Side-chain recognition between a minibinder and a Kordia carboxypeptidase-like regulatory domain

The target was a carboxypeptidase-like regulatory domain-containing protein from Kordia, possibly represented by a single domain.

Target sequence: MKKSYLLLIISLIISEISAQTISNGMYFVQKKDIGFQVEVFEFYGTDKFAYVDSGCQGTSFGKGSYQITDDDSLVLTFESDYTSKLHKDYHIQTNASDNLEIDLTIIDEEVPLPGVSVLIKEQNKEFIGDFDGNVNTIINKPTSQITLEIRYVGYHPIEISIPKEASKVSGKISFGYLNSIPKNEKMSFKILKIKNSRITFESVTRSRTFKKVNQWQLARKVKKHMPDFYEKMYADFF

Its site combined strands and loops, with hydrophobic, polar and charged side chains. The binder was a helical miniprotein of 74 residues whose second and third helices supplied most of the contacts.

Starting binder: MLSREEIEEVVKKYLKEHNLSHLYRKVAAWALKQGKVFKKKGLDVTEEVVKEFIRNVLDKAAQNPGRYGDLLEQ

This is the structural model for those sequences.
Amino acid sequence: MKKSYLLLIISLIISEISAQTISNGMYFVQKKDIGFQVEVFEFYGTDKFAYVDSGCQGTSFGKGSYQITDDDSLVLTFESDYTSKLHKDYHIQTNASDNLEIDLTIIDEEVPLPGVSVLIKEQNKEFIGDFDGNVNTIINKPTSQITLEIRYVGYHPIEISIPKEASKVSGKISFGYLNSIPKNEKMSFKILKIKNSRITFESVTRSRTFKKVNQWQLARKVKKHMPDFYEKMYADFF
Amino acid sequence: MLSREEIEEVVKKYLKEHNLSHLYRKVAAWALKQGKVFKKKGLDVTEEVVKEFIRNVLDKAAQNPGRYGDLLEQ
Repeated sequence: MKKSYLLLIISLIISEISAQTISNGMYFVQKKDIGFQVEVFEFYGTDKFAYVDSGCQGTSFGKGSYQITDDDSLVLTFESDYTSKLHKDYHIQTNASDNLEIDLTIIDEEVPLPGVSVLIKEQNKEFIGDFDGNVNTIINKPTSQITLEIRYVGYHPIEISIPKEASKVSGKISFGYLNSIPKNEKMSFKILKIKNSRITFESVTRSRTFKKVNQWQLARKVKKHMPDFYEKMYADFF
Repeated sequence: MLSREEIEEVVKKYLKEHNLSHLYRKVAAWALKQGKVFKKKGLDVTEEVVKEFIRNVLDKAAQNPGRYGDLLEQ
């Protein structure tokens, strides 16, 4: 019968799809040594994820779609952008001057950021902040509007526009401590092993294992390790 | 509790031992920031804790080159 061939063809097509799959559910990182970094995956639907990463740099979170590549990489593509991100408390002066003074302190709501980078994009000129997150420099007044790109390891860059009339920009700029991961950003995790209720990913100097947990276990773990995220986000996020 | 200078020395030694000295500026900045957070929370910053700060940022750079990739490009 021709319907028998169709079933056979469908079976062959399915058998040629990658065998590597992740079962739906919630996965929490197993602590090994110091245990200051905490991560959570949820996998649901056909290809959806929710992800939370928490540590000394604060908490980063997002949702989106995932795929597993032929070379066993879990690739997350973020599809949501929750929330306010940044606190900006700086001022621009427009006094007559041949110069633009930049006098900024860069923080993350808790501490100054040692060695922060401030780049003038239009000039490709970088200034490195000191141990207290201070960038204090004087440049020739630009002939057009410029963009300061503020970079720090672990944060999405901040851009601020400085009008050509500016003679000074001064104050504080804060990276957020509870941060939505931007839409279209990608993360990749090399899969070493998937076995029942565990996923092991490659780490630079070791491996890192996530264990499947139920909803009560997850709530307890998130409340313990990420109390701010638990209070503000958890009920609507998972 | 390691001082600023001691944290910097642990980072320098660790990166040299792993042939990653070219990453020093950004990894040291990361470790110093993590150390400030530990100190504010009353947590002890030991040599082993600093090594975990280093391993953590290297893992994140491998996983998220969009946000951490500048670390590996230097």

All structures and binding effects described here were computed, and none was measured in an experiment. Each trial mutated the baseline, meaning the best design up to that point.

Trial 1. Changing A to V at position 29 and R to N at position 67 left predicted binding about the same. On the binder's second helix, V29 kept the backbone hydrogen bond to target Y152 and also reached P114 and G115. On the fourth helix, N67 exchanged a hydrogen bond with target S60 for bonds to H156 and the G154 backbone. Gains and losses may have cancelled, and the starting design remained the baseline.

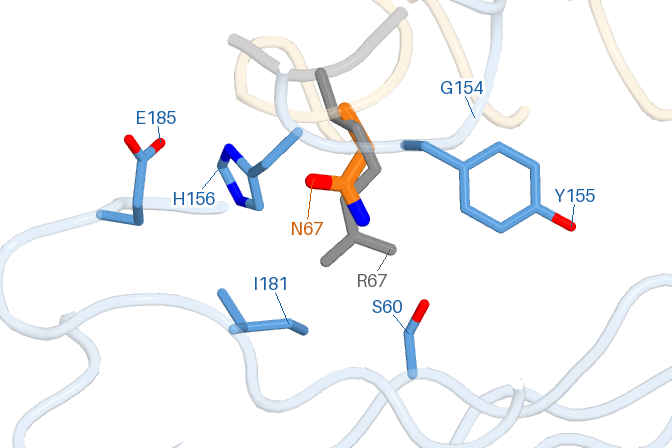
R to N at binder position 67, near target S60, G154 and H156, with the old side chain gray, the new one orange and target residues blue. Each close-up shows one of several predicted models, with close polar atoms joined by dashes; the text follows the consensus of the predictions, so the two can differ.

Trial 2. With K to L at position 36 and Q to E at position 63, the design was predicted to bind better. On the second helix, L36 lay against target P114 and F131, a nonpolar surface that plausibly suited leucine more than lysine. On the third, E63 turned a hydrogen bond with target R208 into a salt bridge and bonded to S203, though it sat near the like-charged E39. Either mutation could have been responsible, and both entered the baseline.

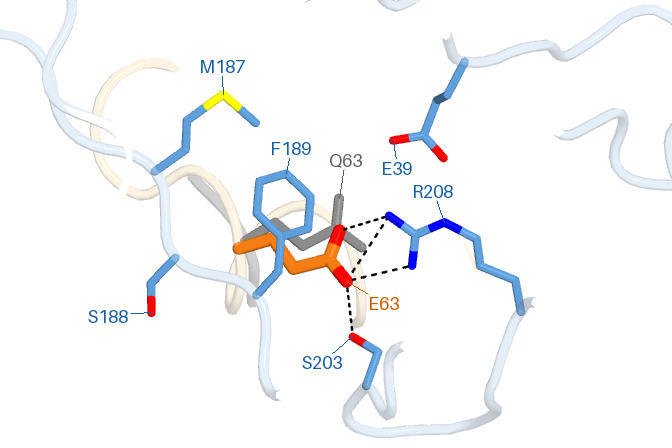
Q to E at binder position 63, near target E39, S188, F189, S203 and R208.

Trial 3. K to V at position 33 and E to T at position 63 were predicted to diminish binding sharply. No reliable bound arrangement emerged, so only the old contacts could be examined. Binder K33, on the second helix, had paired with target D108, hydrogen-bonded to Y155 and the C56 backbone, and rested along V111, L113, P114 and Y152. Valine lacked both its reach and its charge, while threonine could not form the salt bridge to target R208. The baseline was retained.

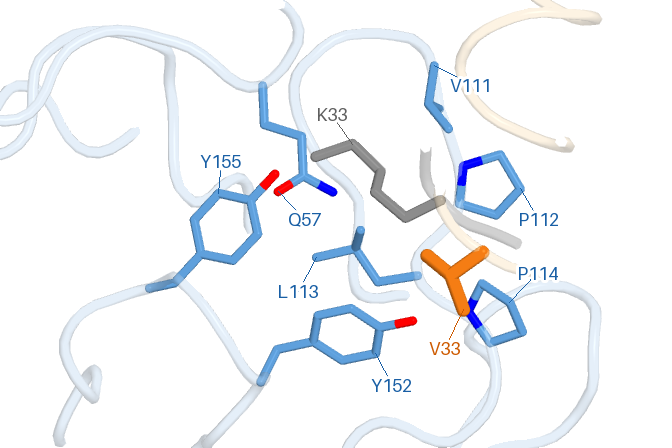
K to V at binder position 33, with target L113, P114, Y152 and Y155.

Trial 4. After E to Y at position 52 and D to S at position 59, the modelled interface deteriorated severely. Again the binder could not be placed with confidence. Both acids belonged to its third helix: E52 had formed a salt bridge with target R206, and D59 had hydrogen-bonded along S203, V204 and T205. Removing negative charge beside this arginine-bearing loop probably hurt, and neither mutation was kept.

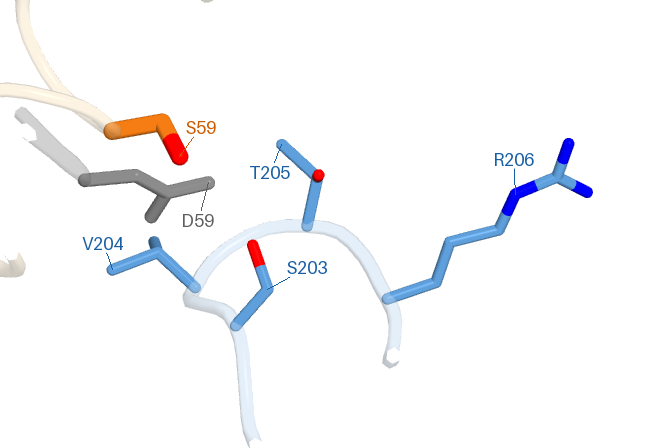
D to S at binder position 59, beside target S203, V204, T205 and R206.

Trial 5. The pairing of L to M at position 32 and Q to R at position 34 was predicted to bind worse. M32 kept target F131 but lost P114, and R34 left target C56 and merely grazed Q37. The hydrogen bond from binder K33 to the target C56 backbone also disappeared, suggesting that the second helix sat less snugly. The baseline stood.

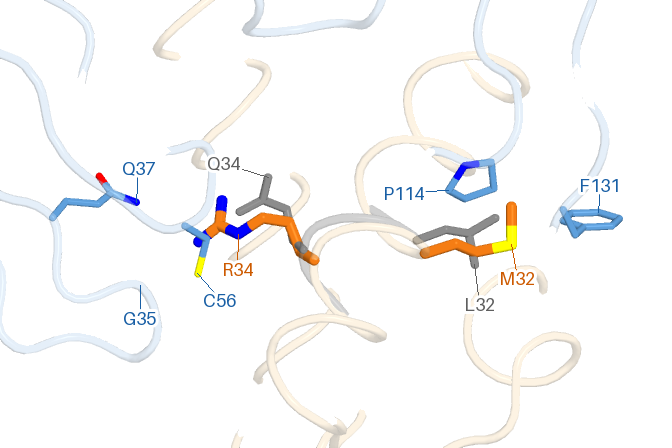
L to M at binder position 32 and Q to R at position 34, with target Q37, C56, P114 and F131.

Trial 6. When K to G at position 26 was combined with R to K at position 55, the modelled interaction got stronger. Position 26, on the second helix, hardly met target V153 in either form. On the third helix, R55 had held its charge close to target R206, whereas K55 rested against T205 and R206 without that close approach. Reduced repulsion was one possible cause, alongside a new salt bridge from binder R67 to target E185. Both mutations were carried forward.

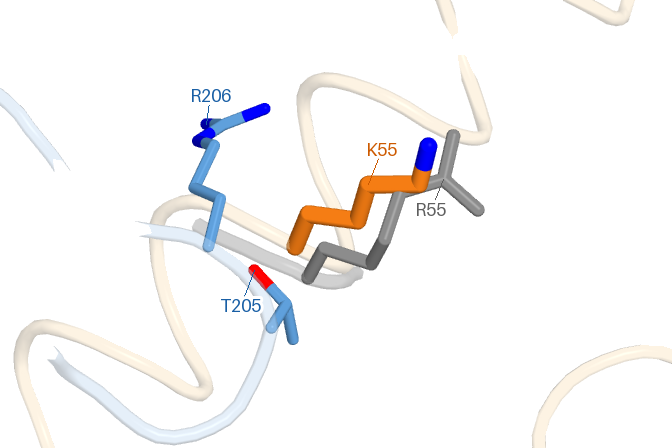
R to K at binder position 55, beside target T205 and R206.

Trial 7. L to F at position 32, together with D to N at position 59, gave a design predicted to bind far worse. F32 touched target F131 but, like methionine earlier, lost P114. N59 still hydrogen-bonded to target S203 and V204, yet gave up the bonds to T205 and the salt bridge that D59 made with R206 in this baseline. Matching aspartate's shape without its charge may have been insufficient, although position 32 could have shared the blame. Both were discarded.

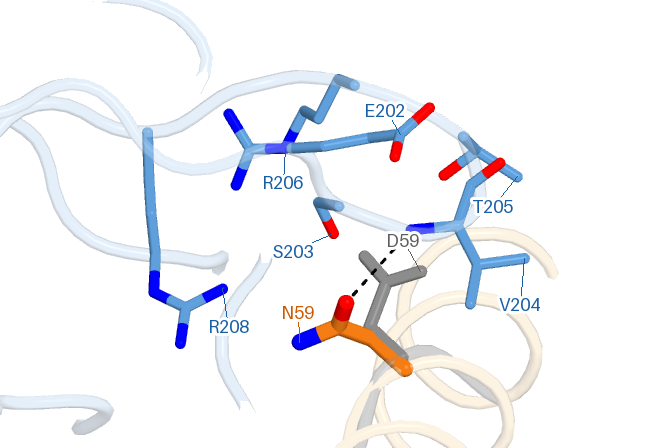
D to N at binder position 59, with target S203, V204, T205, R206 and R208.

Trial 8. With K to E at position 33 and K to A at position 55, the modelled interaction got much weaker. E33 abandoned all of the lysine's partners and hydrogen-bonded to target Q57 instead, as might be expected of an acid brought toward the acidic D108. A55 kept target T205 but no longer reached R206. The charge reversal seemed the likelier cause, and the baseline was unchanged.

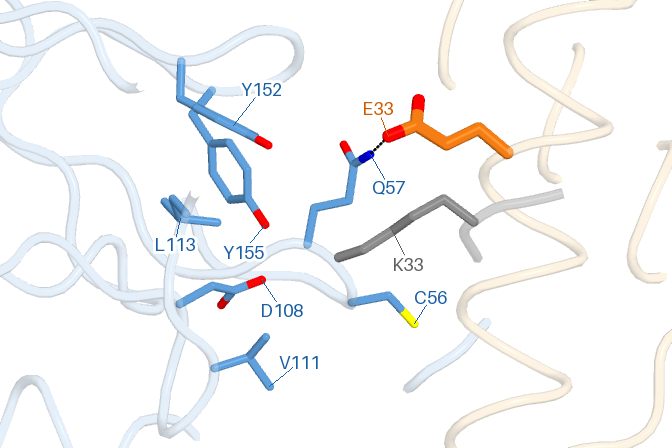
K to E at binder position 33, with target C56, Q57, D108, Y152 and Y155.

Trial 9. L to I at position 36 and V to I at position 37 were predicted to diminish binding. I36 traded target V111 for P112 while keeping P114 and F131, and I37, also on the second helix, met target C56 and V111 as valine had. Nearby, binder K33 and Q34 lost their hold on target C56. These conservative changes may have nudged the helix aside, and they were not adopted.

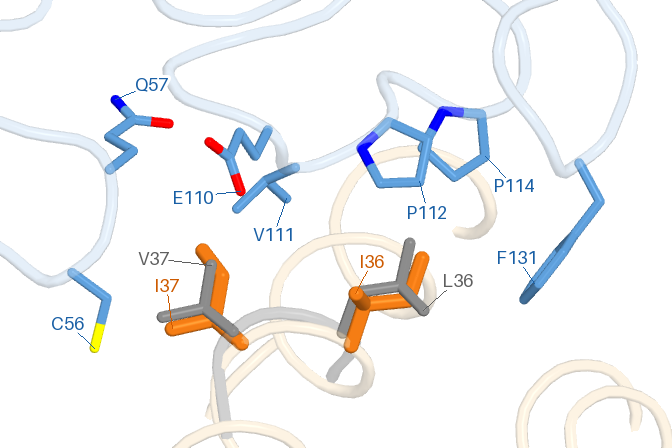
L to I at binder position 36 and V to I at position 37, with target C56, V111, P112, P114 and F131.

Trial 10. The design carrying E to L at position 52 and D to K at position 59 was predicted to bind much worse. L52 touched only target I34, while K59 lay against target S203 and V204 without any of the aspartate's hydrogen bonds. Both salt bridges to target R206 were gone, and a positive charge now faced that basic region. This again pointed to a preference for acids there, and the baseline was kept.

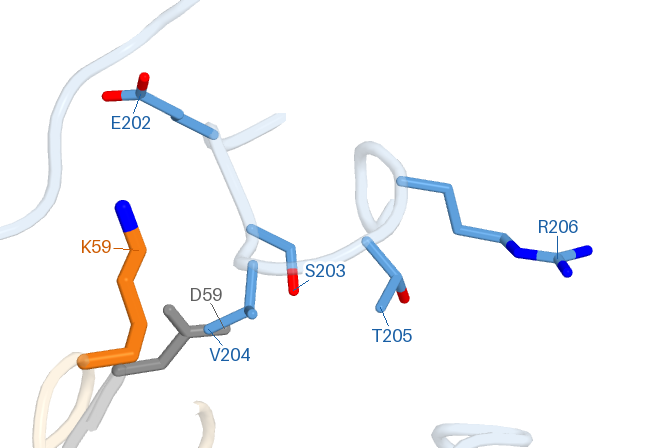
D to K at binder position 59, beside target S203, V204, T205 and R206.

Trial 11. Following R to M at position 4 and A to W at position 29, the modelled interface deteriorated. On the first helix, R4 had rested against target F131, which M4 only brushed. W29 kept its backbone bond to target Y152 and added P114 and G115, as valine had. The extra contact brought no net gain, perhaps because of tryptophan's bulk or the loss of R4. Neither mutation was retained.

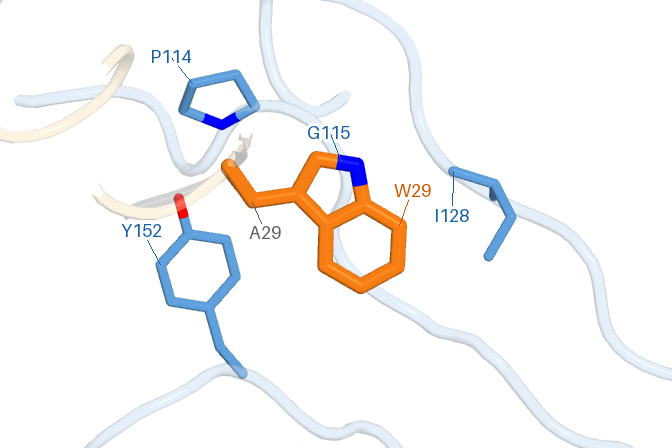
A to W at binder position 29, with target P114, G115, I128 and Y152.

Trial 12. A to P at position 29 and R to Q at position 67 were predicted to boost binding. P29 reproduced alanine's contacts with target Y152, so any benefit from it was not evident in the contacts. Q67 gave up the salt bridge to target E185, but its amide hydrogen-bonded to S60 and the G154 backbone, and it settled against Y155 and H156. That closer fit offered a plausible explanation, and the pair formed the new baseline.

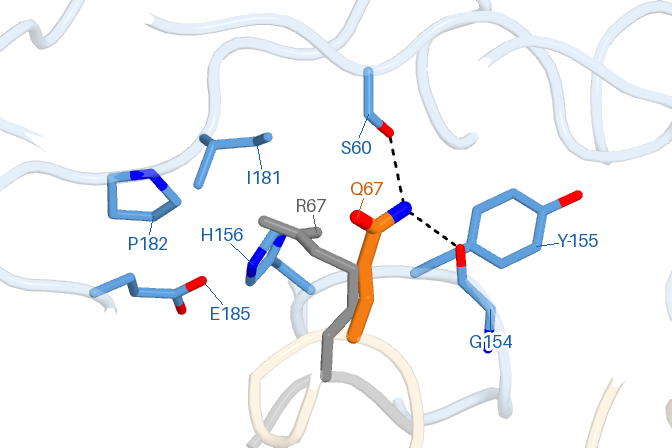
R to Q at binder position 67, with target S60, G154, Y155, H156 and E185.

Trial 13. With R to L at position 4 and Q to R at position 67, the modelled interaction got weaker. L4 still touched target F131. R67 recovered the salt bridge to target E185 but lost the bonds to S60 and G154 and the contacts with Y155 and H156. This supported a preference for glutamine, although the change at position 4 prevented a clean attribution. The baseline held.

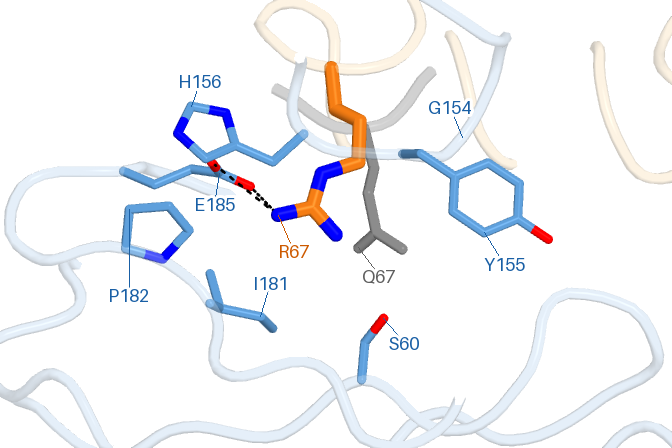
Q to R at binder position 67, with target S60, G154, Y155, H156 and E185.

Trial 14. L to V at position 36 and N to S at position 64 yielded a design predicted to bind worse. V36 kept target V111 but lost P114 and F131, apparently being too short to span the patch. S64, in the loop after the third helix, touched target M187 just as asparagine had. The contacts implicated position 36 more strongly, and both mutations were dropped.

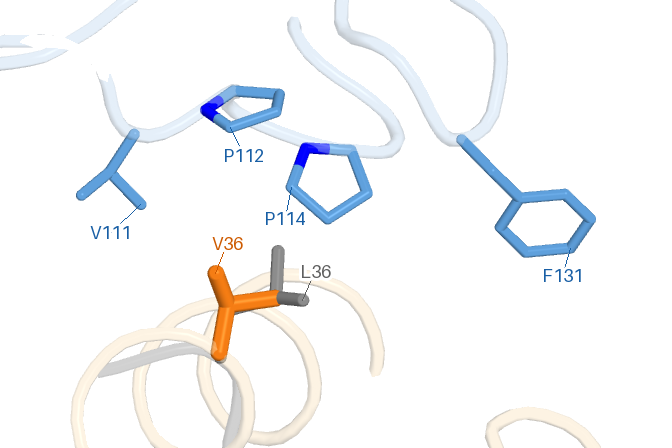
L to V at binder position 36, with target V111, P112, P114 and F131.

Trial 15. Upon L to D at position 58 and L to I at position 71, the modelled interface deteriorated greatly. On the third helix, L58 had leaned on target T205, whereas D58 scarcely reached V204, and binder D59 lost its backbone bond to target S203. On the fourth, I71 kept target V153 but lost R151. Replacing a hydrophobic side chain with a charge may have unsettled the third helix. The baseline stayed in place.

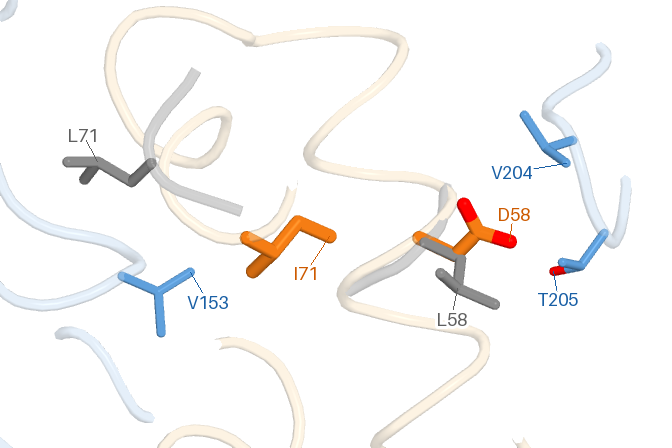
L to D at binder position 58 and L to I at position 71, with target V153, V204 and T205 and the old binder overlaid on the new pose.

Trial 16. K to N at position 33 and L to F at position 36 were predicted to diminish binding greatly. N33 lost the salt bridge to target D108 and the hydrogen bonds to C56 and Y155, leaving only glancing contacts. F36 met target V111 but missed P114 and F131. Binder P29 also lost its bond to target Y152, suggesting a wider displacement of the second helix. Neither mutation was carried forward.

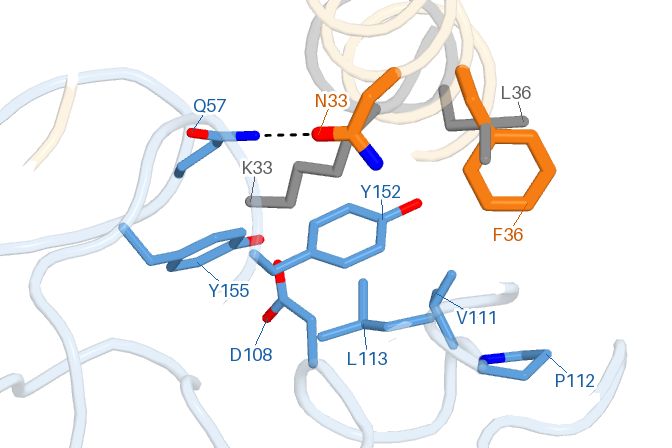
K to N at binder position 33 and L to F at position 36, with target D108, V111, L113, Y152 and Y155.

The best design was therefore that of trial 12, predicted to bind far better than the start and with a confidently modelled interface. It carried K to G at position 26, A to P at 29, K to L at 36, R to K at 55, Q to E at 63 and R to Q at 67.

Final binder: MLSREEIEEVVKKYLKEHNLSHLYRGVAPWALKQGLVFKKKGLDVTEEVVKEFIKNVLDKAAENPGQYGDLLEQ

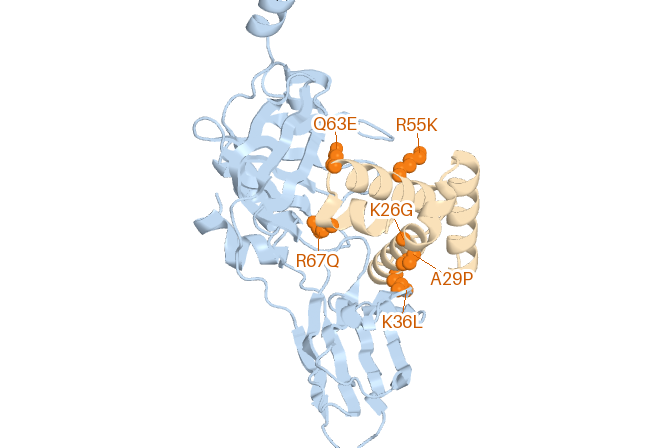
The final complex, with the target pale blue, the binder pale orange and the side chains that differ from the start shown as orange spheres.

Because mutations came in pairs, preferences at single positions remained inferences. On the second helix, the predictions favored a long, positive lysine at position 33, reaching target D108, Y155 and the C56 backbone. They favored leucines at 32 and 36 against target P114 and F131, over aromatic, β-branched or methionine replacements where those were tried. Proline suited position 29 beside target Y152, while Q34 and V37 of the binder covered target C56.

On the third helix, the predictions favored acids at 52, 59 and 63, facing target R206 and R208, with D59 also bonding along the target's S203 to T205 loop. Lysine at 55 and a hydrophobic leucine at 58 lay against target T205. Elsewhere, they favored glutamine at 67 for target S60 and G154, leucine at 71 for target R151 and V153, and arginine at 4 beside target F131. The changes to avoid, by these predictions, were above all those that shortened K33 or reversed its charge, removed the third helix's acids, or placed an acid at position 58.